The target is UPF0102 protein C3F13_08145, from Chloroflexota: MKSTRLRTLGKHGESIAAEYLKNKGYTILETNWHSSYGEIDLVASQAGVITFIEVKTRASKSFGPPEVSITPRKLEHMRNSAEYYMAEHPGITNEWRIDAIAIQLQTGNLPPLIEHFENVVS

The starting antibody Fv, its heavy (H:) and light (L:) chains each numbered sequentially, is: VH: QVELVQSGAEVKKPGESLKISCKGSGYNVLYYWMGWVRQAPGKGLEWMGIINMLTSETRYSPSFQGQVTISADKSISTAYLQWSSLKASDTAMYYCATFNYVDMSFVYWGQGTLVTVSS VL: DIALTQPASVSGSPGQSITISCTGTSSNIGGFDFVSWYQQHPGKAPKLMIYDVSERASGVSNRFSGSKSGNTASLTISGLQAEDEADYYCSSATDDTEGVVFGGGTKLTVL

Computed backbone of the complex, before any changes:
Amino acid sequence: MKSTRLRTLGKHGESIAAEYLKNKGYTILETNWHSSYGEIDLVASQAGVITFIEVKTRASKSFGPPEVSITPRKLEHMRNSAEYYMAEHPGITNEWRIDAIAIQLQTGNLPPLIEHFENVVS
Amino acid sequence: QVELVQSGAEVKKPGESLKISCKGSGYNVLYYWMGWVRQAPGKGLEWMGIINMLTSETRYSPSFQGQVTISADKSISTAYLQWSSLKASDTAMYYCATFNYVDMSFVYWGQGTLVTVSS
Amino acid sequence: DIALTQPASVSGSPGQSITISCTGTSSNIGGFDFVSWYQQHPGKAPKLMIYDVSERASGVSNRFSGSKSGNTASLTISGLQAEDEADYYCSSATDDTEGVVFGGGTKLTVL
Repeated sequence: MKSTRLRTLGKHGESIAAEYLKNKGYTILETNWHSSYGEIDLVASQAGVITFIEVKTRASKSFGPPEVSITPRKLEHMRNSAEYYMAEHPGITNEWRIDAIAIQLQTGNLPPLIEHFENVVS
Repeated sequence: QVELVQSGAEVKKPGESLKISCKGSGYNVLYYWMGWVRQAPGKGLEWMGIINMLTSETRYSPSFQGQVTISADKSISTAYLQWSSLKASDTAMYYCATFNYVDMSFVYWGQGTLVTVSS
Repeated sequence: DIALTQPASVSGSPGQSITISCTGTSSNIGGFDFVSWYQQHPGKAPKLMIYDVSERASGVSNRFSGSKSGNTASLTISGLQAEDEADYYCSSATDDTEGVVFGGGTKLTVL
């Protein structure tokens, strides 16, 4: 079972990612959206494209680099969830993609490092 | 330049309510929670609780759960500490301080608010 | 609430090195690296000096260093100066409680 601190850091990273997307002109549609295929961390839209986002949060030097990998199994679940979401929301555009956002939280007073990987398809 | 500016000293009687404030500037609320730390006269530091300034999610020390209310108004970057009914034992200096969940440290500190509760 | 044990006072002469100890348990200091040190001059707010056991906060002199061994953390001040006279508090935390506990504080006197 993950510690309360690790869960809190994950939620904190998701909040940072949501604010990052808002500042880039996205509208946040869902947070922690659940389907039978799993949970999507963020669902957002910009310019007629619905984006399904995986957020990976890491602590500073105690963890690896900020690079984000989505496993093939997780990517499959995200694709199935995206198709389900689009079917349940007719009238929204048919365009969608999957993105990843890496949040590296830092110690002391250093700001987090944020990296946005668009259209993460393997 | 980070500044945490706390409301002024208070002299109160037992049973009265009180809400003190901490206004922050120059730091990014996305990076820090805001915390409250008590220091009774001649005593050490005691952690009371912390609040996420964006969501208002709070965490309390077990010693202070149910004893105080921590809240925030993010539109003016202000956190609050509040008692519904003060006791003489609440006489203390109260500091706000930003809290970093990565290293569990209190990074920037306010100047303190002295609360005196006496009959 | 489990207090961290610090000596009530320590003293040293200008130019000497001194060490302030902070003893906890295997559940906090022994098990985690969430150790911080704070300096508090009389009538002033605490100031963060050390975090993550040994990392100096921004603007803190390299005369201040931190370490730990087993269940005991240590703050060492080298080249002691009159302005180092203050109260010093350690703190620790764990992963499971999210709480912070402070030590009782140590008064440093520079003679």

Every structure and outcome here is a computed prediction, and none has been confirmed by experiment.

## L:Glu98 to Tyr

L:Glu98, in CDR-L3, has no consistent contact with the target. Is there any binding benefit from mutating it to Tyr? None: it is a large predicted liability.

The variant cannot be placed reliably on the target. Lost charge or added bulk might matter, but the contacts offer no explanation. The starting design remains the parent.

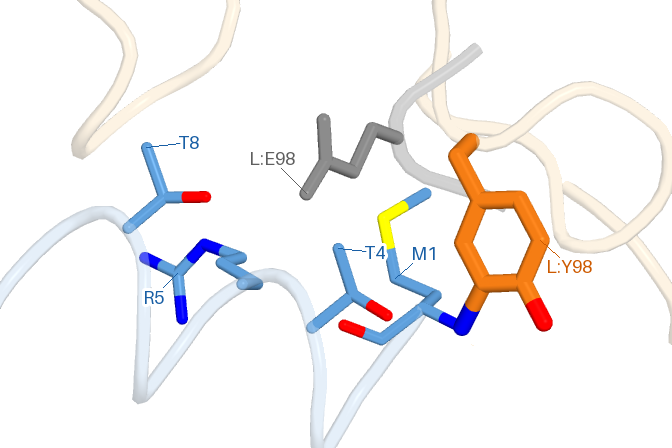
L:Glu98 (gray) to Tyr (orange), with target Met1, Thr4, Arg5 and Thr8 in blue. Throughout, dashed lines are the polar contacts of just the one model drawn; the text goes by what most predictions agree on, which may be fewer bonds.

## H:Asp103 to His, L:Asp95 to Leu

In CDR-H3, H:Asp103 rests against target Thr107 and hydrogen-bonds to the Gly108 backbone. In CDR-L3, L:Asp95 touches target Ser3 and holds Arg5 through a salt bridge and a backbone hydrogen bond. Is changing them to His and Leu, respectively, deleterious to binding? Yes, severely so in the prediction.

No dependable binding arrangement emerges. Removing both acids may loosen separate anchors, though this pair cannot apportion the blame.

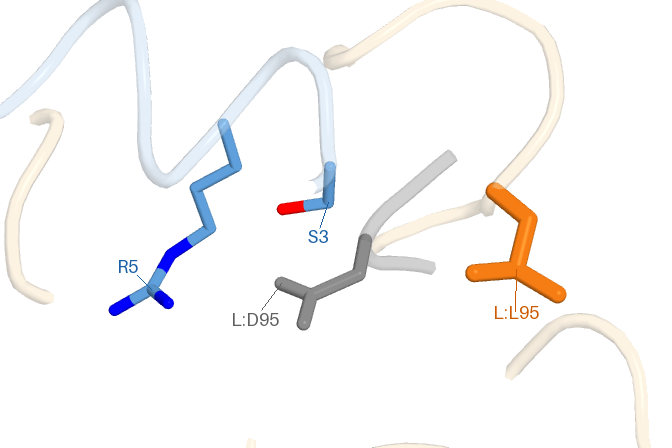
L:Asp95 to Leu, overlaid on the parent's pose, with target Ser3 and Arg5.

## H:Tyr101 to Gly, L:Glu55 to Tyr

H:Tyr101 of CDR-H3 lies against target Arg5 and Thr8, while L:Glu55 of CDR-L2 forms a salt bridge with target Lys61. How is binding affected by making them Gly and Tyr, respectively? Negatively, the prediction says.

H:Gly101 keeps a backbone hydrogen bond to target Arg5 but has no ring to pack, and L:Tyr55 finds no lasting partner. Either loss could be responsible, and CDR-H1 contacts also shift.

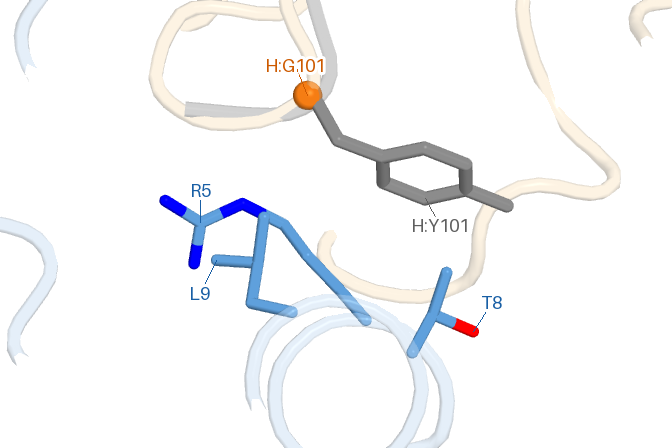
H:Tyr101 to Gly, with target Arg5, Thr8 and Leu9.

## H:Tyr31 to Ser

In CDR-H1, H:Tyr31 leans on target Pro111 and Pro112. Should we expect a Ser variant to keep, gain or lose binding? It is likely to lose binding.

Ser only grazes those prolines and target His12 and Leu110. Aromatic rings pack well against proline, and Ser is probably too small to substitute. A new salt bridge from H:Lys74 to target Glu19 does not make up the difference.

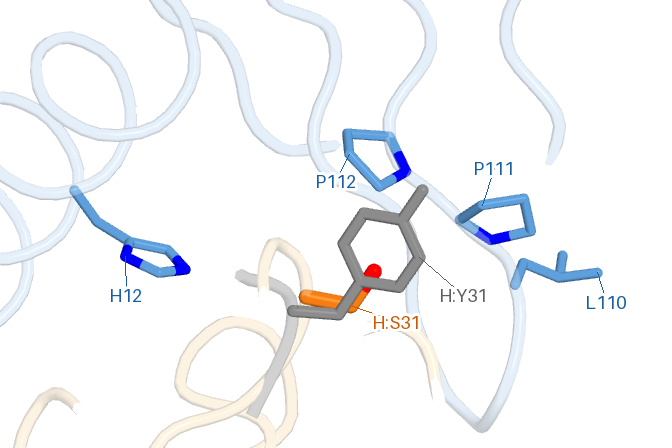
H:Tyr31 to Ser, with target His12, Leu110, Pro111 and Pro112.

## H:Asn100 to His

H:Asn100, in CDR-H3, hydrogen-bonds to the target backbone at Gln106 and Gly108. If the binder carried His here, would binding get stronger? No, predicted binding stays about the same, and the parent stands.

His loses those bonds and just brushes target Gln106 and Thr107. New contacts elsewhere, including a hydrogen bond from H:Trp33 to target His12, may compensate.

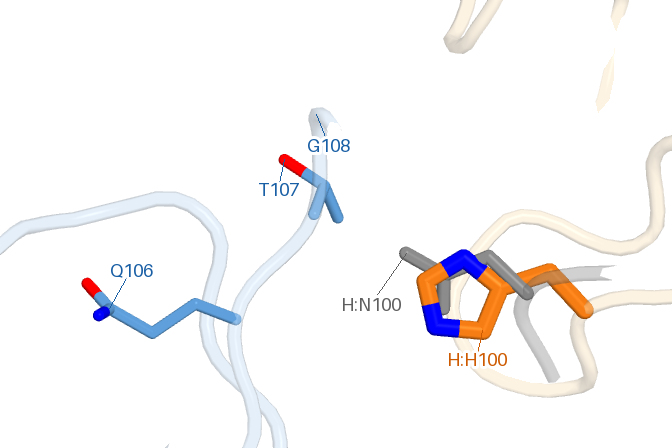
H:Asn100 to His, with target Gln106, Thr107 and Gly108.

## H:Val102 to Asp

H:Val102 of CDR-H3 nestles against target Leu105, Gln106 and Thr107, its backbone hydrogen-bonded to Arg5. Does Asp bring any binding benefit? None; it is predicted to be a major liability.

The complex has no trustworthy modelled structure. A likely reason is the cost of burying a charge beside the target's nonpolar Leu105.

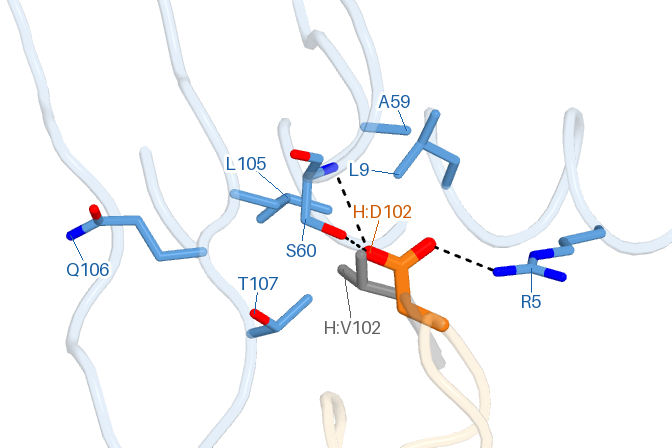
H:Val102 to Asp, with target residues including Arg5, Leu105 and Thr107.

## H:Val102 to Pro

Is replacing that same valine, beside target Leu105 through Thr107, with Pro deleterious? Yes, predicted binding falls, though less drastically.

Pro retains the backbone bond to target Arg5 and meets Ala59 and Leu105, but gives up Gln106 and Thr107. L:Asp95 also loses its backbone bond to target Arg5. Nonpolar character alone seems insufficient: shape probably matters too.

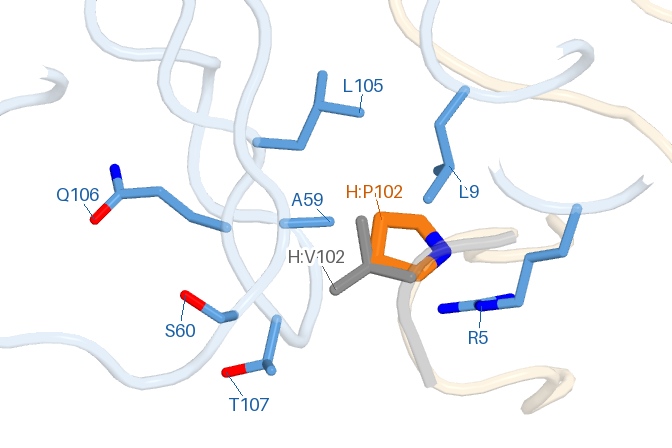
H:Val102 to Pro, with target residues including Arg5, Ala59 and Leu105.

## L:Phe34 to Gln, L:Asp95 to Leu

L:Phe34 of CDR-L1 presses against target Arg5, the salt-bridge partner of L:Asp95. How do Gln and Leu in their respective places affect binding? They don't, really, in the prediction, and neither is kept.

L:Gln34 skims target Arg5 and Lys61, and L:Leu95 scarcely reaches Met1. Rearranged CDR-H1 contacts may offset the losses. Tolerance of L:Leu95 here casts suspicion on H:His103 in the earlier pair, without proving it responsible.

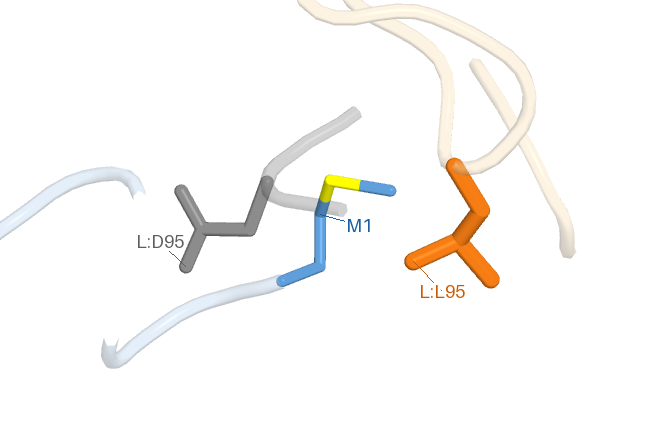
L:Asp95 to Leu near target Met1, with the parent overlaid on the variant's pose.

## L:Ala57 to Leu

L:Ala57, in CDR-L2, makes no stable target contact. Would binding get stronger with Leu? Yes, it is predicted to strengthen, and this variant becomes the parent.

Leu reaches target Asn109, and L:Asp52 gains a salt bridge to target Lys61. The longer side chain plausibly fills space that Ala leaves empty.

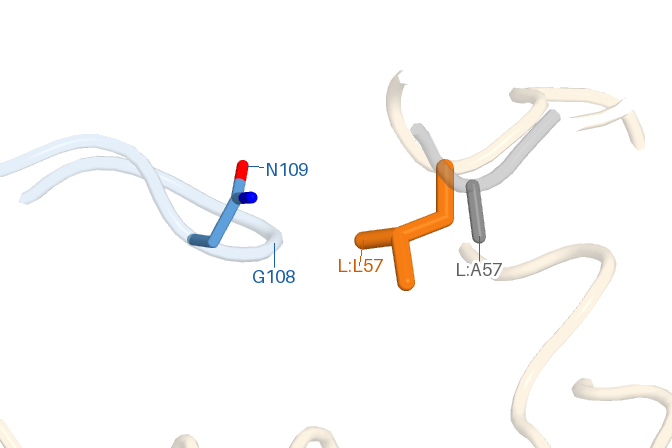
L:Ala57 to Leu, with target Gly108 and Asn109.

## H:Tyr32 to Phe, L:Gly99 to Phe

H:Tyr32 of CDR-H1 hydrogen-bonds to the target's Gly108 backbone, while L:Gly99 of CDR-L3 has no regular target partner. Any benefit from Phe at both? Yes, a predicted binding benefit, and both mutations join the parent.

H:Phe32 sits only loosely by target Gly108 through Leu110, and L:Phe99 still lacks a partner. However, H:Tyr31 gains contacts with target His12 and Glu19, and H:Trp33 with His12. The benefit may be indirect, and neither mutation can be credited alone.

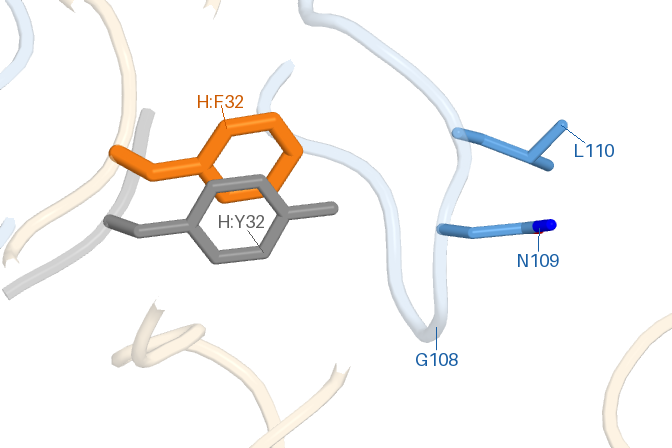
H:Tyr32 to Phe, with target Gly108, Asn109 and Leu110.

## H:Asn100 to Asp, H:Tyr101 to Leu

In this parent, H:Asn100 bonds to the target's Gln106 and Gly108 backbone and touches Thr107, while H:Tyr101 covers target Arg5, Thr8 and Leu9. Is switching them to Asp and Leu, respectively, deleterious? Yes, predicted binding drops sharply.

The variant finds no convincing fit. Asp cannot donate hydrogen bonds as Asn's amide does, and Leu lacks Tyr's broad face; either or both could explain it.

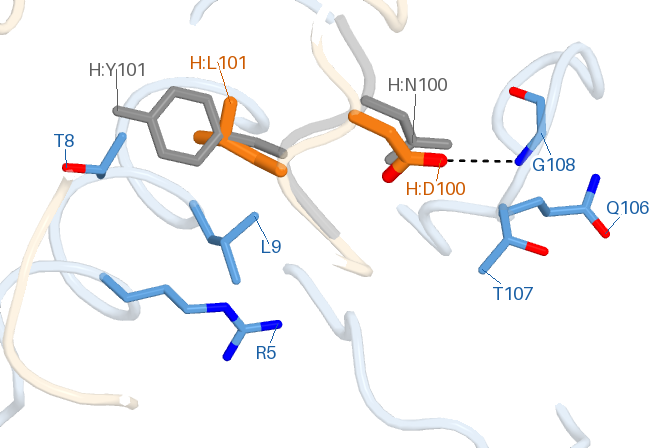
H:Asn100 to Asp and H:Tyr101 to Leu, with target Arg5, Thr8, Leu9 and Gln106 through Gly108.

## H:Asn28 to Lys

H:Asn28, in CDR-H1, rests on target Pro111. How is binding affected by Lys? Positively, in the prediction, so the mutation is carried forward.

Lys keeps that contact and adds a hydrogen bond to the target's Pro112 backbone. Its length probably brings a donor to a carbonyl beyond Asn's reach.

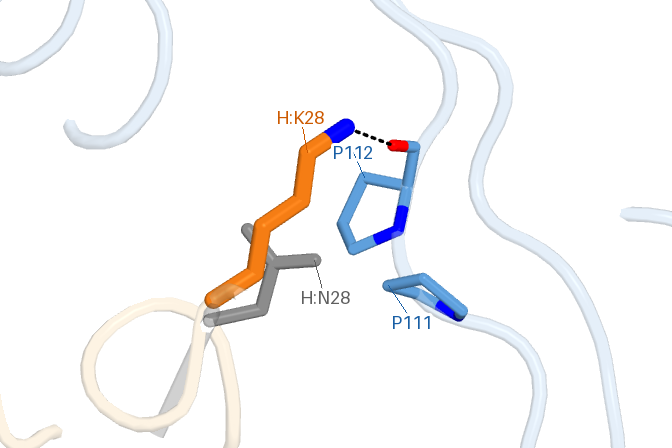
H:Asn28 to Lys, with target Pro111 and Pro112.

## H:Tyr31 to Arg

H:Tyr31 now sits among target Ile16, Glu19, Pro112 and Ile114, its backbone bonded to His12. Is an Arg variant expected to keep, gain or lose binding? It is expected to lose binding.

Arg preserves most contacts and even hydrogen-bonds to the target's Pro112 backbone, but no longer packs against Glu19. This largely nonpolar patch seems to prefer a ring, consistent with the Ser result.

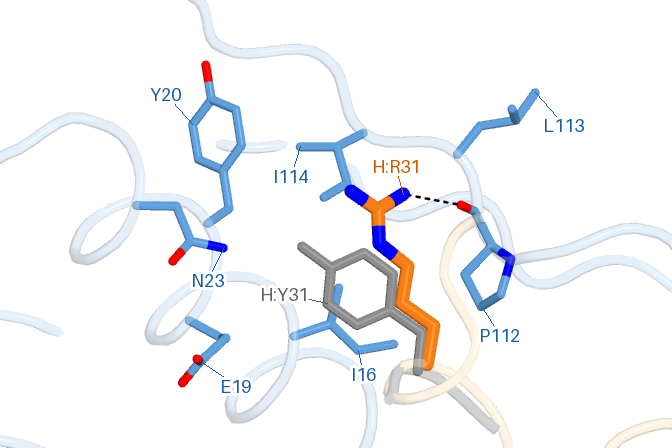
H:Tyr31 to Arg, with target residues including Ile16, Glu19, Pro112 and Ile114.

## H:Met104 to Trp

H:Met104 of CDR-H3 lies alongside target Arg5. Would Trp make binding stronger? No, computed binding is about the same, so Met stays.

Trp makes only glancing contact with target Arg5, which also loses its packing with H:Tyr101 and its backbone bond to L:Asp95. The contacts do not explain why this costs so little.

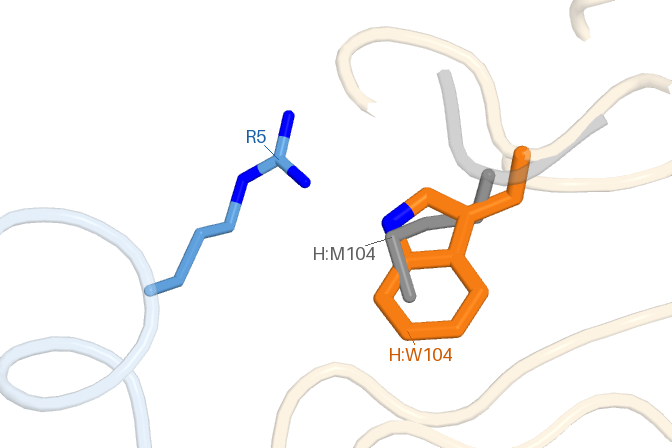
H:Met104 to Trp, with target Arg5.

## What this target wants

The best design combines L:Ala57 to Leu, H:Tyr32 to Phe, L:Gly99 to Phe and H:Asn28 to Lys. It has a confidently modelled interface and is predicted to bind far better than the starting design.

Its sequence is: VH: QVELVQSGAEVKKPGESLKISCKGSGYKVLYFWMGWVRQAPGKGLEWMGIINMLTSETRYSPSFQGQVTISADKSISTAYLQWSSLKASDTAMYYCATFNYVDMSFVYWGQGTLVTVSS VL: DIALTQPASVSGSPGQSITISCTGTSSNIGGFDFVSWYQQHPGKAPKLMIYDVSERLSGVSNRFSGSKSGNTASLTISGLQAEDEADYYCSSATDDTEFVVFGGGTKLTVL

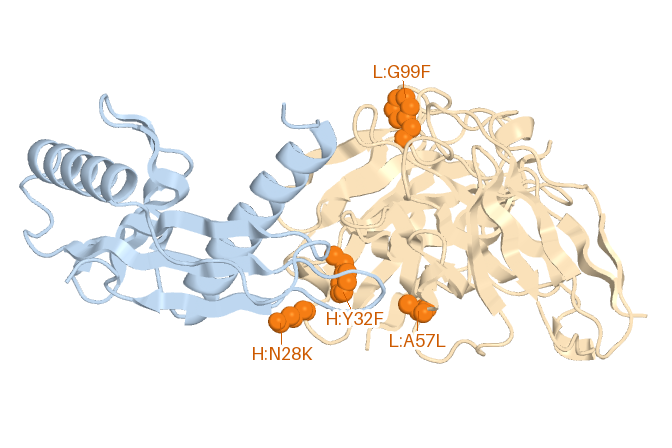
The final complex, with the target pale blue, the binder pale orange and the mutated side chains as orange spheres.

The predictions favor a CDR-H3 that bridges the target's Arg5 helix and its Leu105 to Asn109 loop. The clearest preference is for compact, nonpolar H:Val102. Keeping aromatic H:Tyr101 and hydrogen-bonding H:Asp103 also looks prudent, though that evidence comes from paired mutations.

Around this core, they favor a ring at H:Tyr31 against target Ile16, Pro112 and Ile114, a long donor at H:Lys28 for the target's Pro112 backbone, and nonpolar reach at L:Leu57 toward target Gly108 and Asn109. H:Phe32 and L:Phe99 are supported only as a pair.

They disfavor Asp or Pro in place of H:Val102, Ser or Arg in place of H:Tyr31, and Tyr in place of L:Glu98, which contacts target Thr4 and Thr8 in the final model.